The surface that the binder covers on LSm3, a U6 snRNA-associated Sm-like protein from Hanseniaspora, is mostly beta strand, with hydrophobic side chains lying among polar and charged ones. The binder is a nanobody, numbered sequentially along its chain. Its structures and binding changes are all model predictions, so experiments might show something different.

The target sequence: MSNNHTLDKKKNDLVPLDTLRLNLDMPVTVKLRDCRELRGTLQAFDNHCNLVLSDCVETVFKINDETDKIEILESNESEMLVVRGDNVLLLTT

The starting nanobody: QVQLQESGGGLVQAGGSLRLSCAASGSTISDYHATWYRQAPGKQREWVATMSDEGSPFYASSVEGRFTLSRDNAKNTVYLQMNSLKPEDTAVYYCNLWDKKASYWGQGTQVTVSS

Structure prediction before any mutation:
């Protein structure tokens, strides 16, 4: 095995489920594929990285075609949300 | 008008089993996520389990491995099978059907687990 391994030393080598497990019951930010961002508490996840979040704020963004600036289109609050794993681009804490 | 009726609660000895039902009328249950919460006297309401509208189940760590969600679309009912019950599972259990626009609650069913 060539060493790029750096895999041994980089976050990319973590199983995504291990990252989710470390953040149970903690605030997370989830960026979705369709210009949406969720902020909430990670209540649960499954082996497909589907998520259950509580006390969520969903922010919908758009890019203004004339200025190329990111603008908030709407913001919604929810007591609970279910998030499909295939829609998740990034999870940060 | 969406209405939910929980049933299946009762008194059971520790180690026993109960199956809770949440029967819906006025809507199709698979259009919603279904959540079970429970509340013991003097405590805050606790999330127990959620079935997504697509049928994926999620469980709180305190019940995982002991409780199982299922759904019967023909009966428009969500079930919570509770096995290996412990005294700390004693609570009123509430069914909640919800999506981004609406949230509906049942009246609750009492589960009491004796030593």
């Amino acid at each position: 095995m060539s060493n790029n391994h750096t895999l041994d030393k980089k976050k990319n080598d973590l199983v995504p489920l291990d990252t989710l497990r470390l953040n149970l019951d903690m605030p997370v930010t989830v960026k979705l594929r369709d210009c949406r961002e969720l902020r909430g508490t990670l209540q649960a996840f499954d082996n497909h990285c589907n998520l259950v979040l509580s006390d969520c704020v969903e922010t919908v963004f758009k890019i203004n075609d004339e200025t190329d600036k990111i603008e908030i289109l709407e913001s919604n609050e929810s007591e609970m949300l279910v998030v499909r794993g295939d829609n998740v681009l990034l999870l940060t804490t | 008008q969406v209405q939910l009726q929980e049933s299946g609660g009762g008194l059971v000895q520790a180690g026993g089993s109960l199956r809770l039902s949440c029967a819906a009328s006025g809507s199709t249950i698979s259009d919603y996520h279904a959540t079970w919460y429970r509340q013991a006297p003097g405590k805050q309401r606790e999330w127990v389990a959620t079935m997504s509208d697509e049928g994926s189940p999620f469980y709180a760590s305190s019940v995982e491995g002991r409780f199982t969600l299922s759904r019967d679309n023909a009966k428009n009912t969500v079930y919570l099978q509770m096995n290996s019950l412990k005294p700390e599972d004693t609570a009123v259990y509430y069914c909640n059907l919800w999506d981004k626009k609406a949230s509906y609650w049942g009246q609750g069913t009492q589960v009491t687990v004796s030593s």

At the start, the binder's F58 in CDR2 lies against target A44, F45, D46, N50 and V52, and framework W47 rests on target Q43, A44 and M80. H33 in CDR1 meets target V82, and W98 in CDR3 covers target M80, L81 and V82. Two salt bridges join binder E54 to target R84 and binder K100 to target E58. Each mutant is built on the best design so far, called the template, and its replacements always refer to binder positions.

With S52->Y + E54->Y, the complex is likely far looser than with the template. In this part of CDR2, S52 only grazes target V82, while E54 pairs with target R84. Two tyrosines add bulk and remove the negative charge, and the mutant has no reliable placement on the target. Either replacement could be responsible.

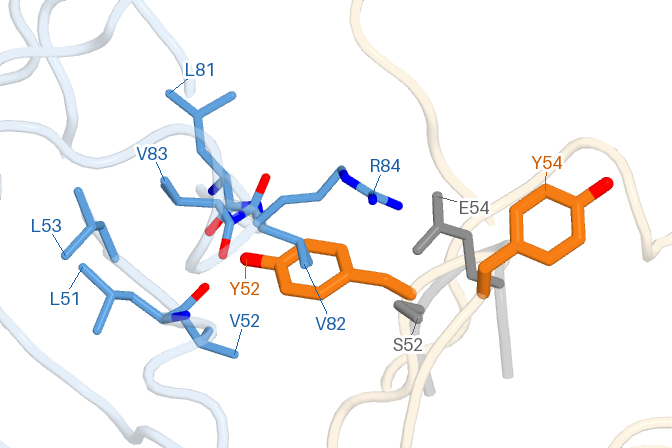
S52->Y + E54->Y laid onto the template's pose near target V52, V82 and R84, with old side chains gray, new ones orange and target residues blue. Throughout, dashed lines are the polar contacts of just the one model drawn; the text goes by what most predictions agree on, which may be fewer bonds.

The F58->L mutant is predicted to bind much worse. The phenylalanine spans five target residues, from A44 to V52, and with leucine no dependable binding arrangement emerges. Leucine is still hydrophobic but is smaller and branched, which suggests that this patch needs the broad, flat face of a ring.

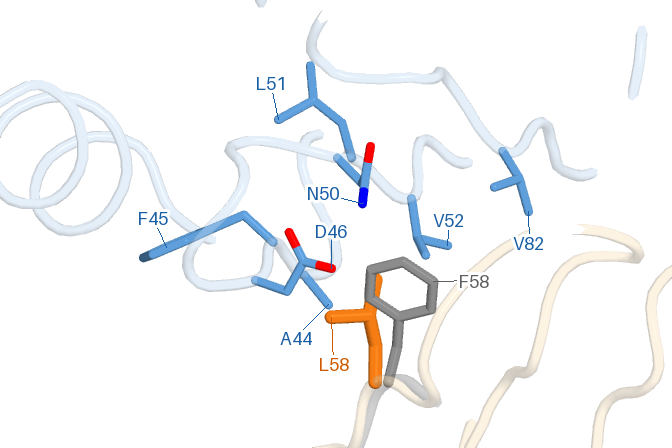
F58->L laid onto the template's pose, with target A44, F45, D46, N50 and V52.

Against the template, I29->L roughly ties on predicted affinity. Neither side chain makes lasting contact with the target from this CDR1 position, so exchanging one isomer for the other has little to act on. The template keeps I29.

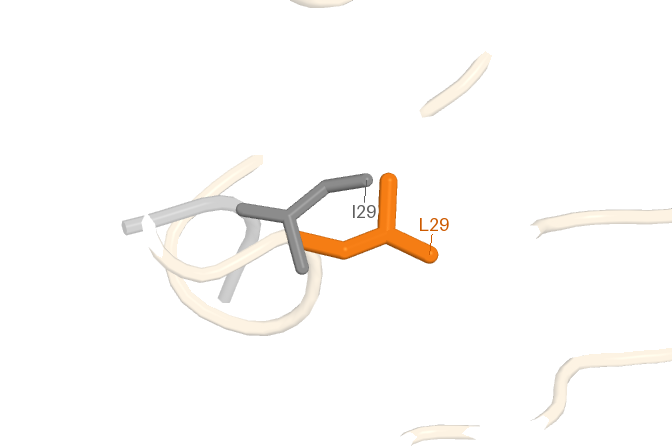
I29->L, with no target residue near enough to be drawn.

For S52->F, the computed strength of binding shrinks sharply. The serine's light touch on target V82 gives way to a complex that cannot be modelled with confidence. Because E54 is unchanged here, a ring at 52 is enough to cause the loss. A residue that makes little contact may still have very little room around it.

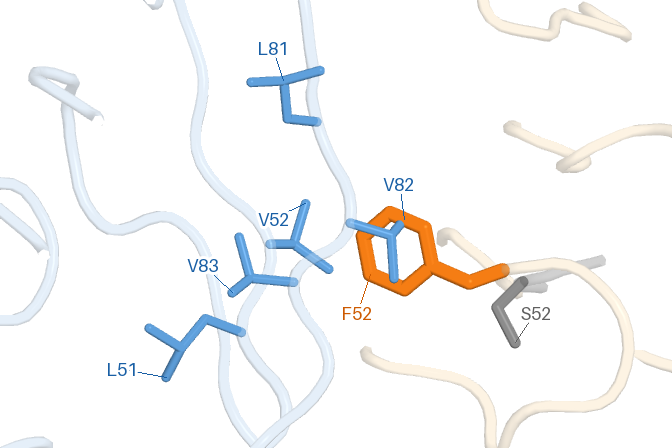
S52->F laid onto the template's pose, with target L51, V52, L81 and V82.

In mutant H33->Y + K100->N, predicted target binding is greatly diminished. Tyrosine enlarges the CDR1 ring that sits on target V82. Asparagine removes the CDR3 charge that pairs with target E58, though it also ends a possible repulsion from nearby target R36. No trustworthy complex results, and crowding cannot be separated from the loss of the salt bridge.

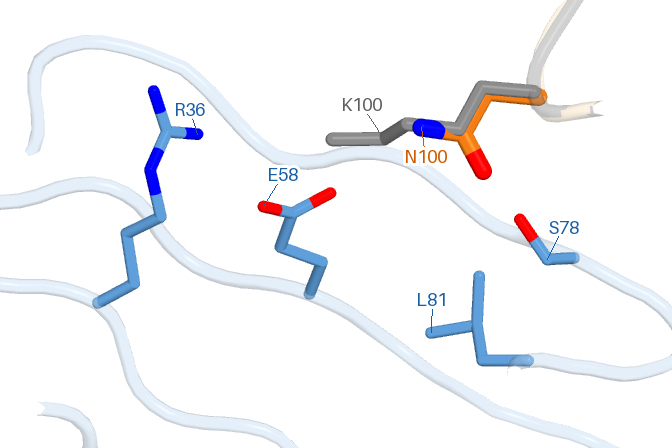
K100->N from this mutant laid onto the template's pose, with target R36, E58, S78 and L81.

T50->H is expected to render the binder far less sticky toward the target. The threonine in CDR2 just brushes target M80 and V82, and with histidine the binder finds no convincing placement. A rigid, polar ring probably fits badly against these two nonpolar side chains.

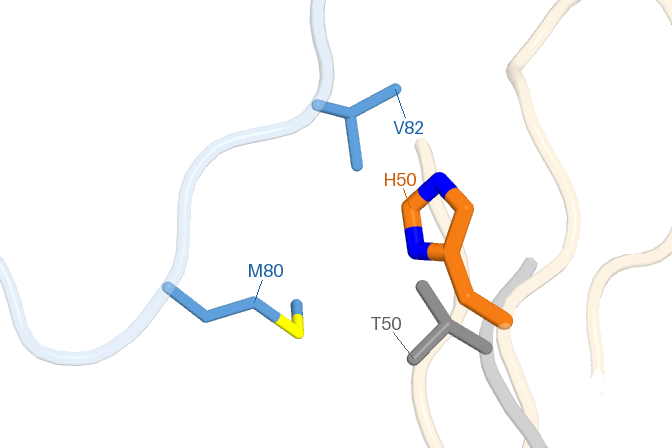
T50->H beside target M80 and V82.

The complex formed with E54->D is likely much looser than the template's. Glutamate forms a salt bridge with target R84, whereas the aspartate mutant has no well-defined binding position. The charge is the same but the side chain is one carbon shorter, so reach is the plausible explanation.

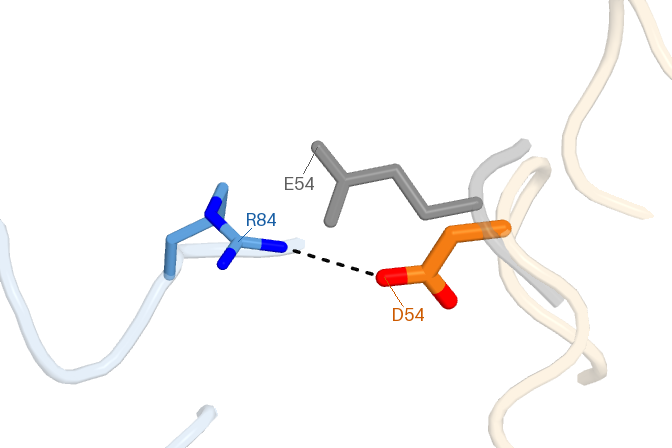
E54->D beside target R84.

The K100->R + A102->V mutant is predicted to bind better, and it becomes the template. Like lysine, arginine bridges to target E58 while sitting near the positive target R36. Position 102, also in CDR3, has no consistent target contact before or after. Arginine's broad charged group might pair more favorably, or valine might steady the loop, but the contacts do not explain the gain and neither replacement can claim it alone.

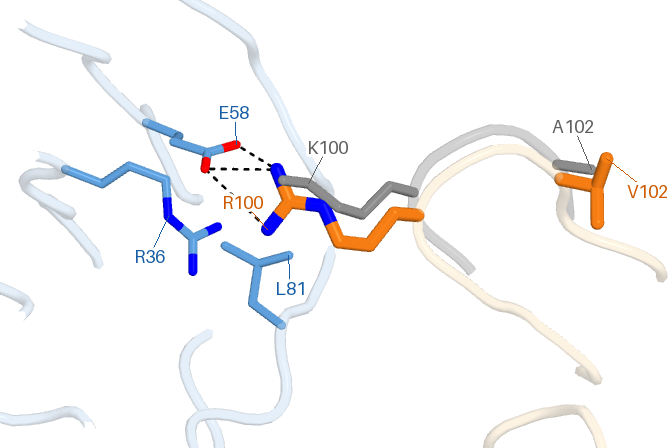
K100->R + A102->V, with target R36, E58 and L81.

On predicted affinity, Y59->F comes out about level with the template. The CDR2 tyrosine has only a glancing contact with target A44, and phenylalanine makes no regular contact. The hydroxyl appears to contribute little, and the template retains Y59.

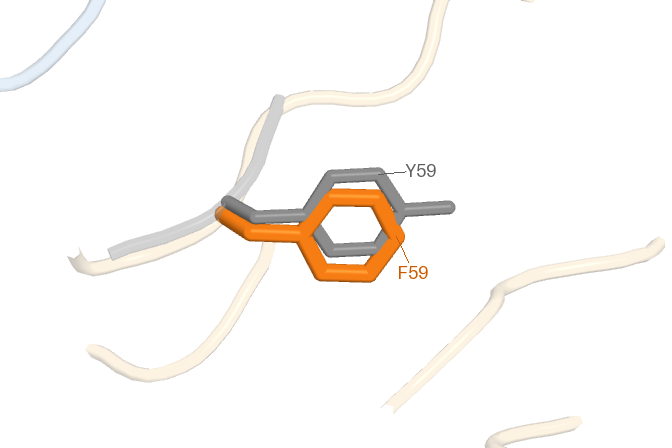
Y59->F, with no target residue within drawing range.

With T50->G + S52->P, the modelled strength of binding falls steeply. The original residues lightly touch target V82, and T50 also skims target M80, but the mutant cannot be placed with any certainty. Glycine loosens a backbone, while proline constrains it and removes a hydrogen-bond donor. Either could distort CDR2.

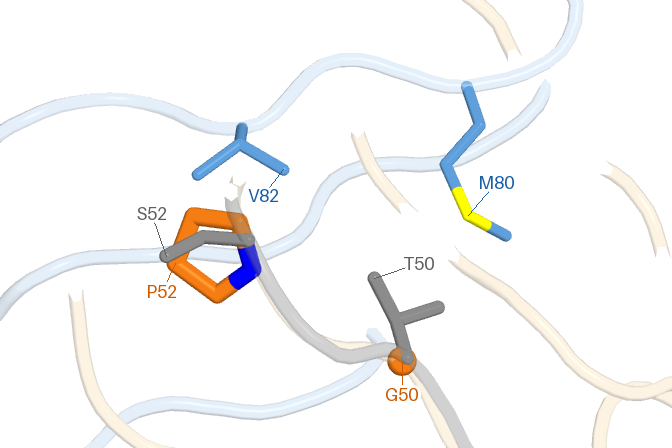
T50->G + S52->P laid onto the template's pose, with target M80 and V82.

In mutant T50->I, predicted binding is enhanced, and the replacement is carried forward. Where threonine only brushed target M80 and V82, isoleucine packs against target V52. Nearby, binder W47 gains a hydrogen bond to target Q43 and gives up its contact with target M80. Together with the histidine result, this suggests that the site suits a medium-sized aliphatic side chain.

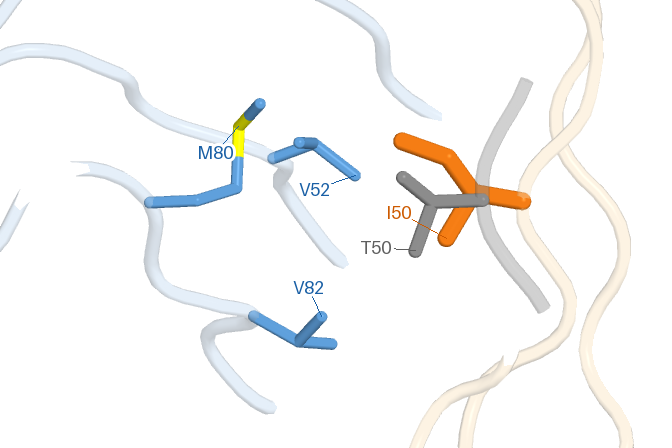
T50->I among target V52, M80 and V82.

R100->D is expected to make the binder less sticky toward the target. In the current template, the arginine bridges to target E58 and also lies against target L81. Aspartate holds no lasting contact at all. A negative charge might seem a good match for target R36, but no such pair forms, and the longer positive side chain is apparently worth more. R100 stays.

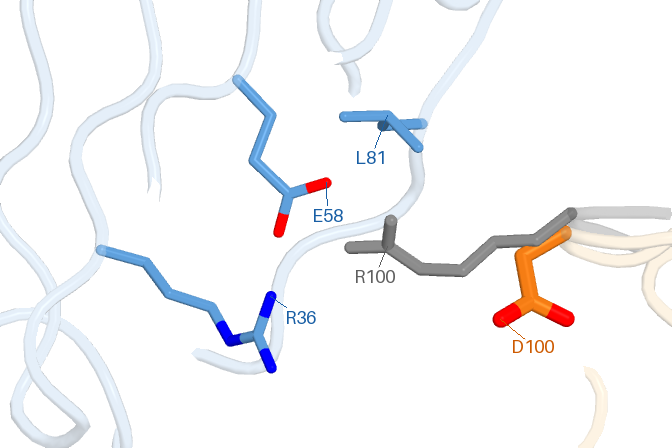
R100->D, with target R36, E58 and L81.

The complex bearing I50->L is likely about as tight as the template's. Leucine keeps the contact with target V52 and adds target M80 and V82. Binder W47 regains target M80, and binder R45 forms a salt bridge with target E79. More contacts need not mean a better design: either aliphatic shape seems to serve, and I50 remains.

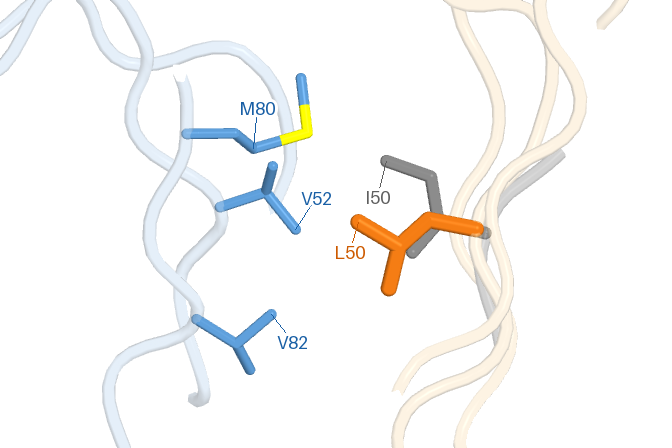
I50->L among target V52, M80 and V82.

The S56->V mutant is predicted to bind about the same. At this CDR2 position, serine and valine both just skim target D46 and N50. These polar neighbors probably offer a hydrophobic side chain little to gain, and the template keeps its serine.

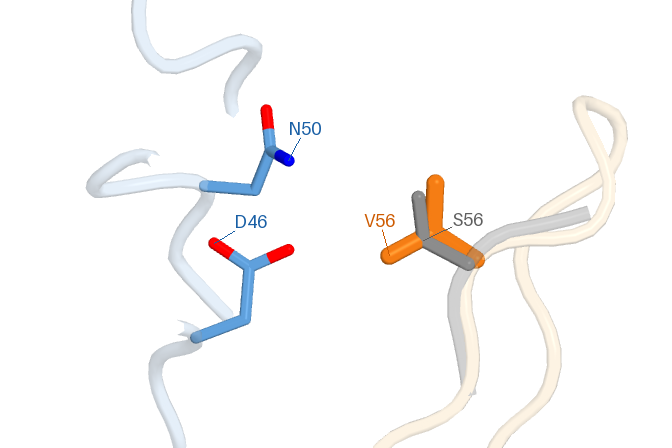
S56->V beside target D46 and N50.

Against the template, S52->H + F58->W loses heavily on predicted affinity. Histidine puts a ring where serine grazes target V82, and tryptophan enlarges the ring lying across target A44, F45 and D46. No credible complex is found. Since phenylalanine at 52 is damaging by itself, histidine could account for the loss, and the effect of tryptophan at 58 remains unknown.

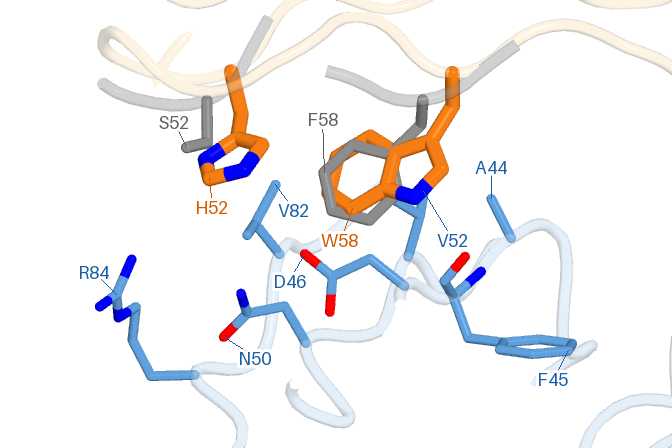
S52->H + F58->W, with target A44, F45, D46, N50, V52, V82 and R84.

For S52->R, the computed strength of binding drops a long way. Again the slight contact with target V82 disappears along with any reliable placement. Arginine is flexible and charged, while phenylalanine is rigid and nonpolar, so their shared bulk is the simplest explanation for both results.

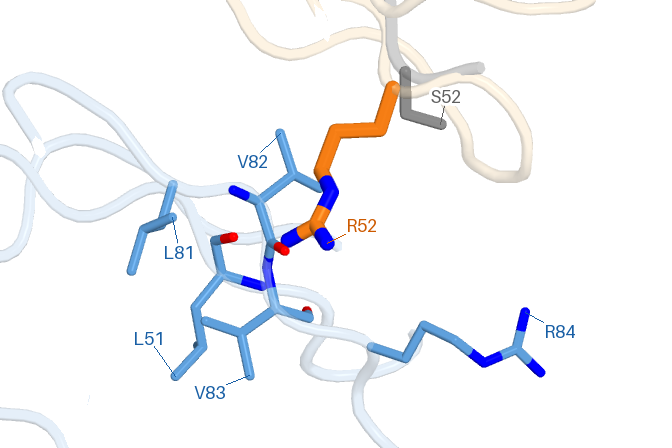
S52->R laid onto the template's pose, with target L81, V82, V83 and R84.

In mutant W98->A, predicted binding is enhanced, and the replacement is kept. The CDR3 tryptophan covers target M80, L81 and V82, while alanine has no steady contact of its own. The binder shifts, however: its H33 now hydrogen-bonds to the backbone of target M80 and packs against target L81, and its framework Y37 meets target E79. Binder R100 loses its contact with target L81. The large ring may have been propping the surfaces apart, so that removing it lets other residues settle in.

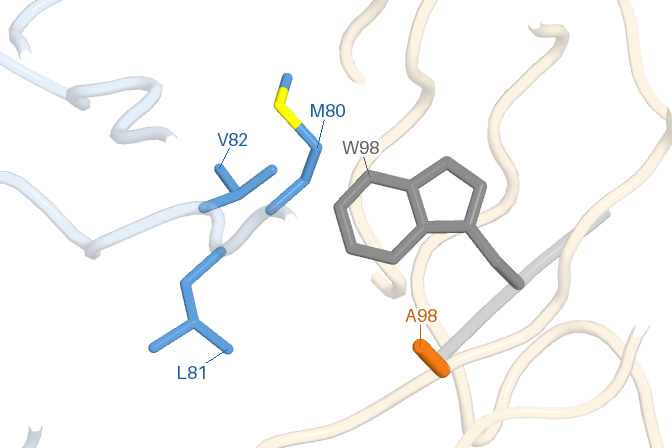
W98->A beside target M80, L81 and V82.

The best design overall carries T50->I + W98->A + K100->R + A102->V. It is predicted to bind far better than the starting nanobody, with a confidently modelled interface.

Its sequence: QVQLQESGGGLVQAGGSLRLSCAASGSTISDYHATWYRQAPGKQREWVAIMSDEGSPFYASSVEGRFTLSRDNAKNTVYLQMNSLKPEDTAVYYCNLADRKVSYWGQGTQVTVSS

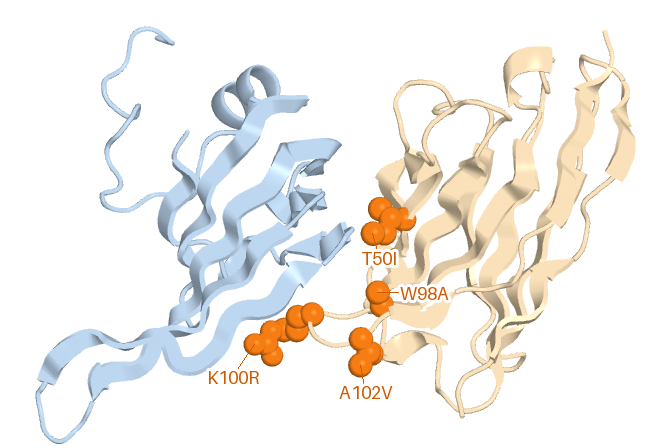
The whole final complex, with the target pale blue, the binder pale orange and side chains that differ from the start as orange spheres.

For this target, the predictions favor close nonpolar packing bordered by salt bridges. At binder position 58, they favor phenylalanine over target A44, F45, D46, V52 and V82. At 50, they favor isoleucine or leucine against target V52, M80 and V82, with a small serine at 52 alongside. Alanine at 98 appears to give binder H33 access to target M80 and L81. The binder's framework also contributes, with W47 on target Q43 and M80, and Y37, R45 and W105 around target E79.

Among the charges, the predictions favor glutamate at binder 54 to reach target R84, and a long positive side chain at binder 100 for target E58. In the final complex, binder R100 and K101 both pair with target E74 as well. The replacements to avoid are bulky residues at 52, histidine at 50, leucine at 58, and aspartate at 54 or 100. The modest changes tried at 29, 56 and 59, where the binder makes little or no contact, leave predicted binding about where it was.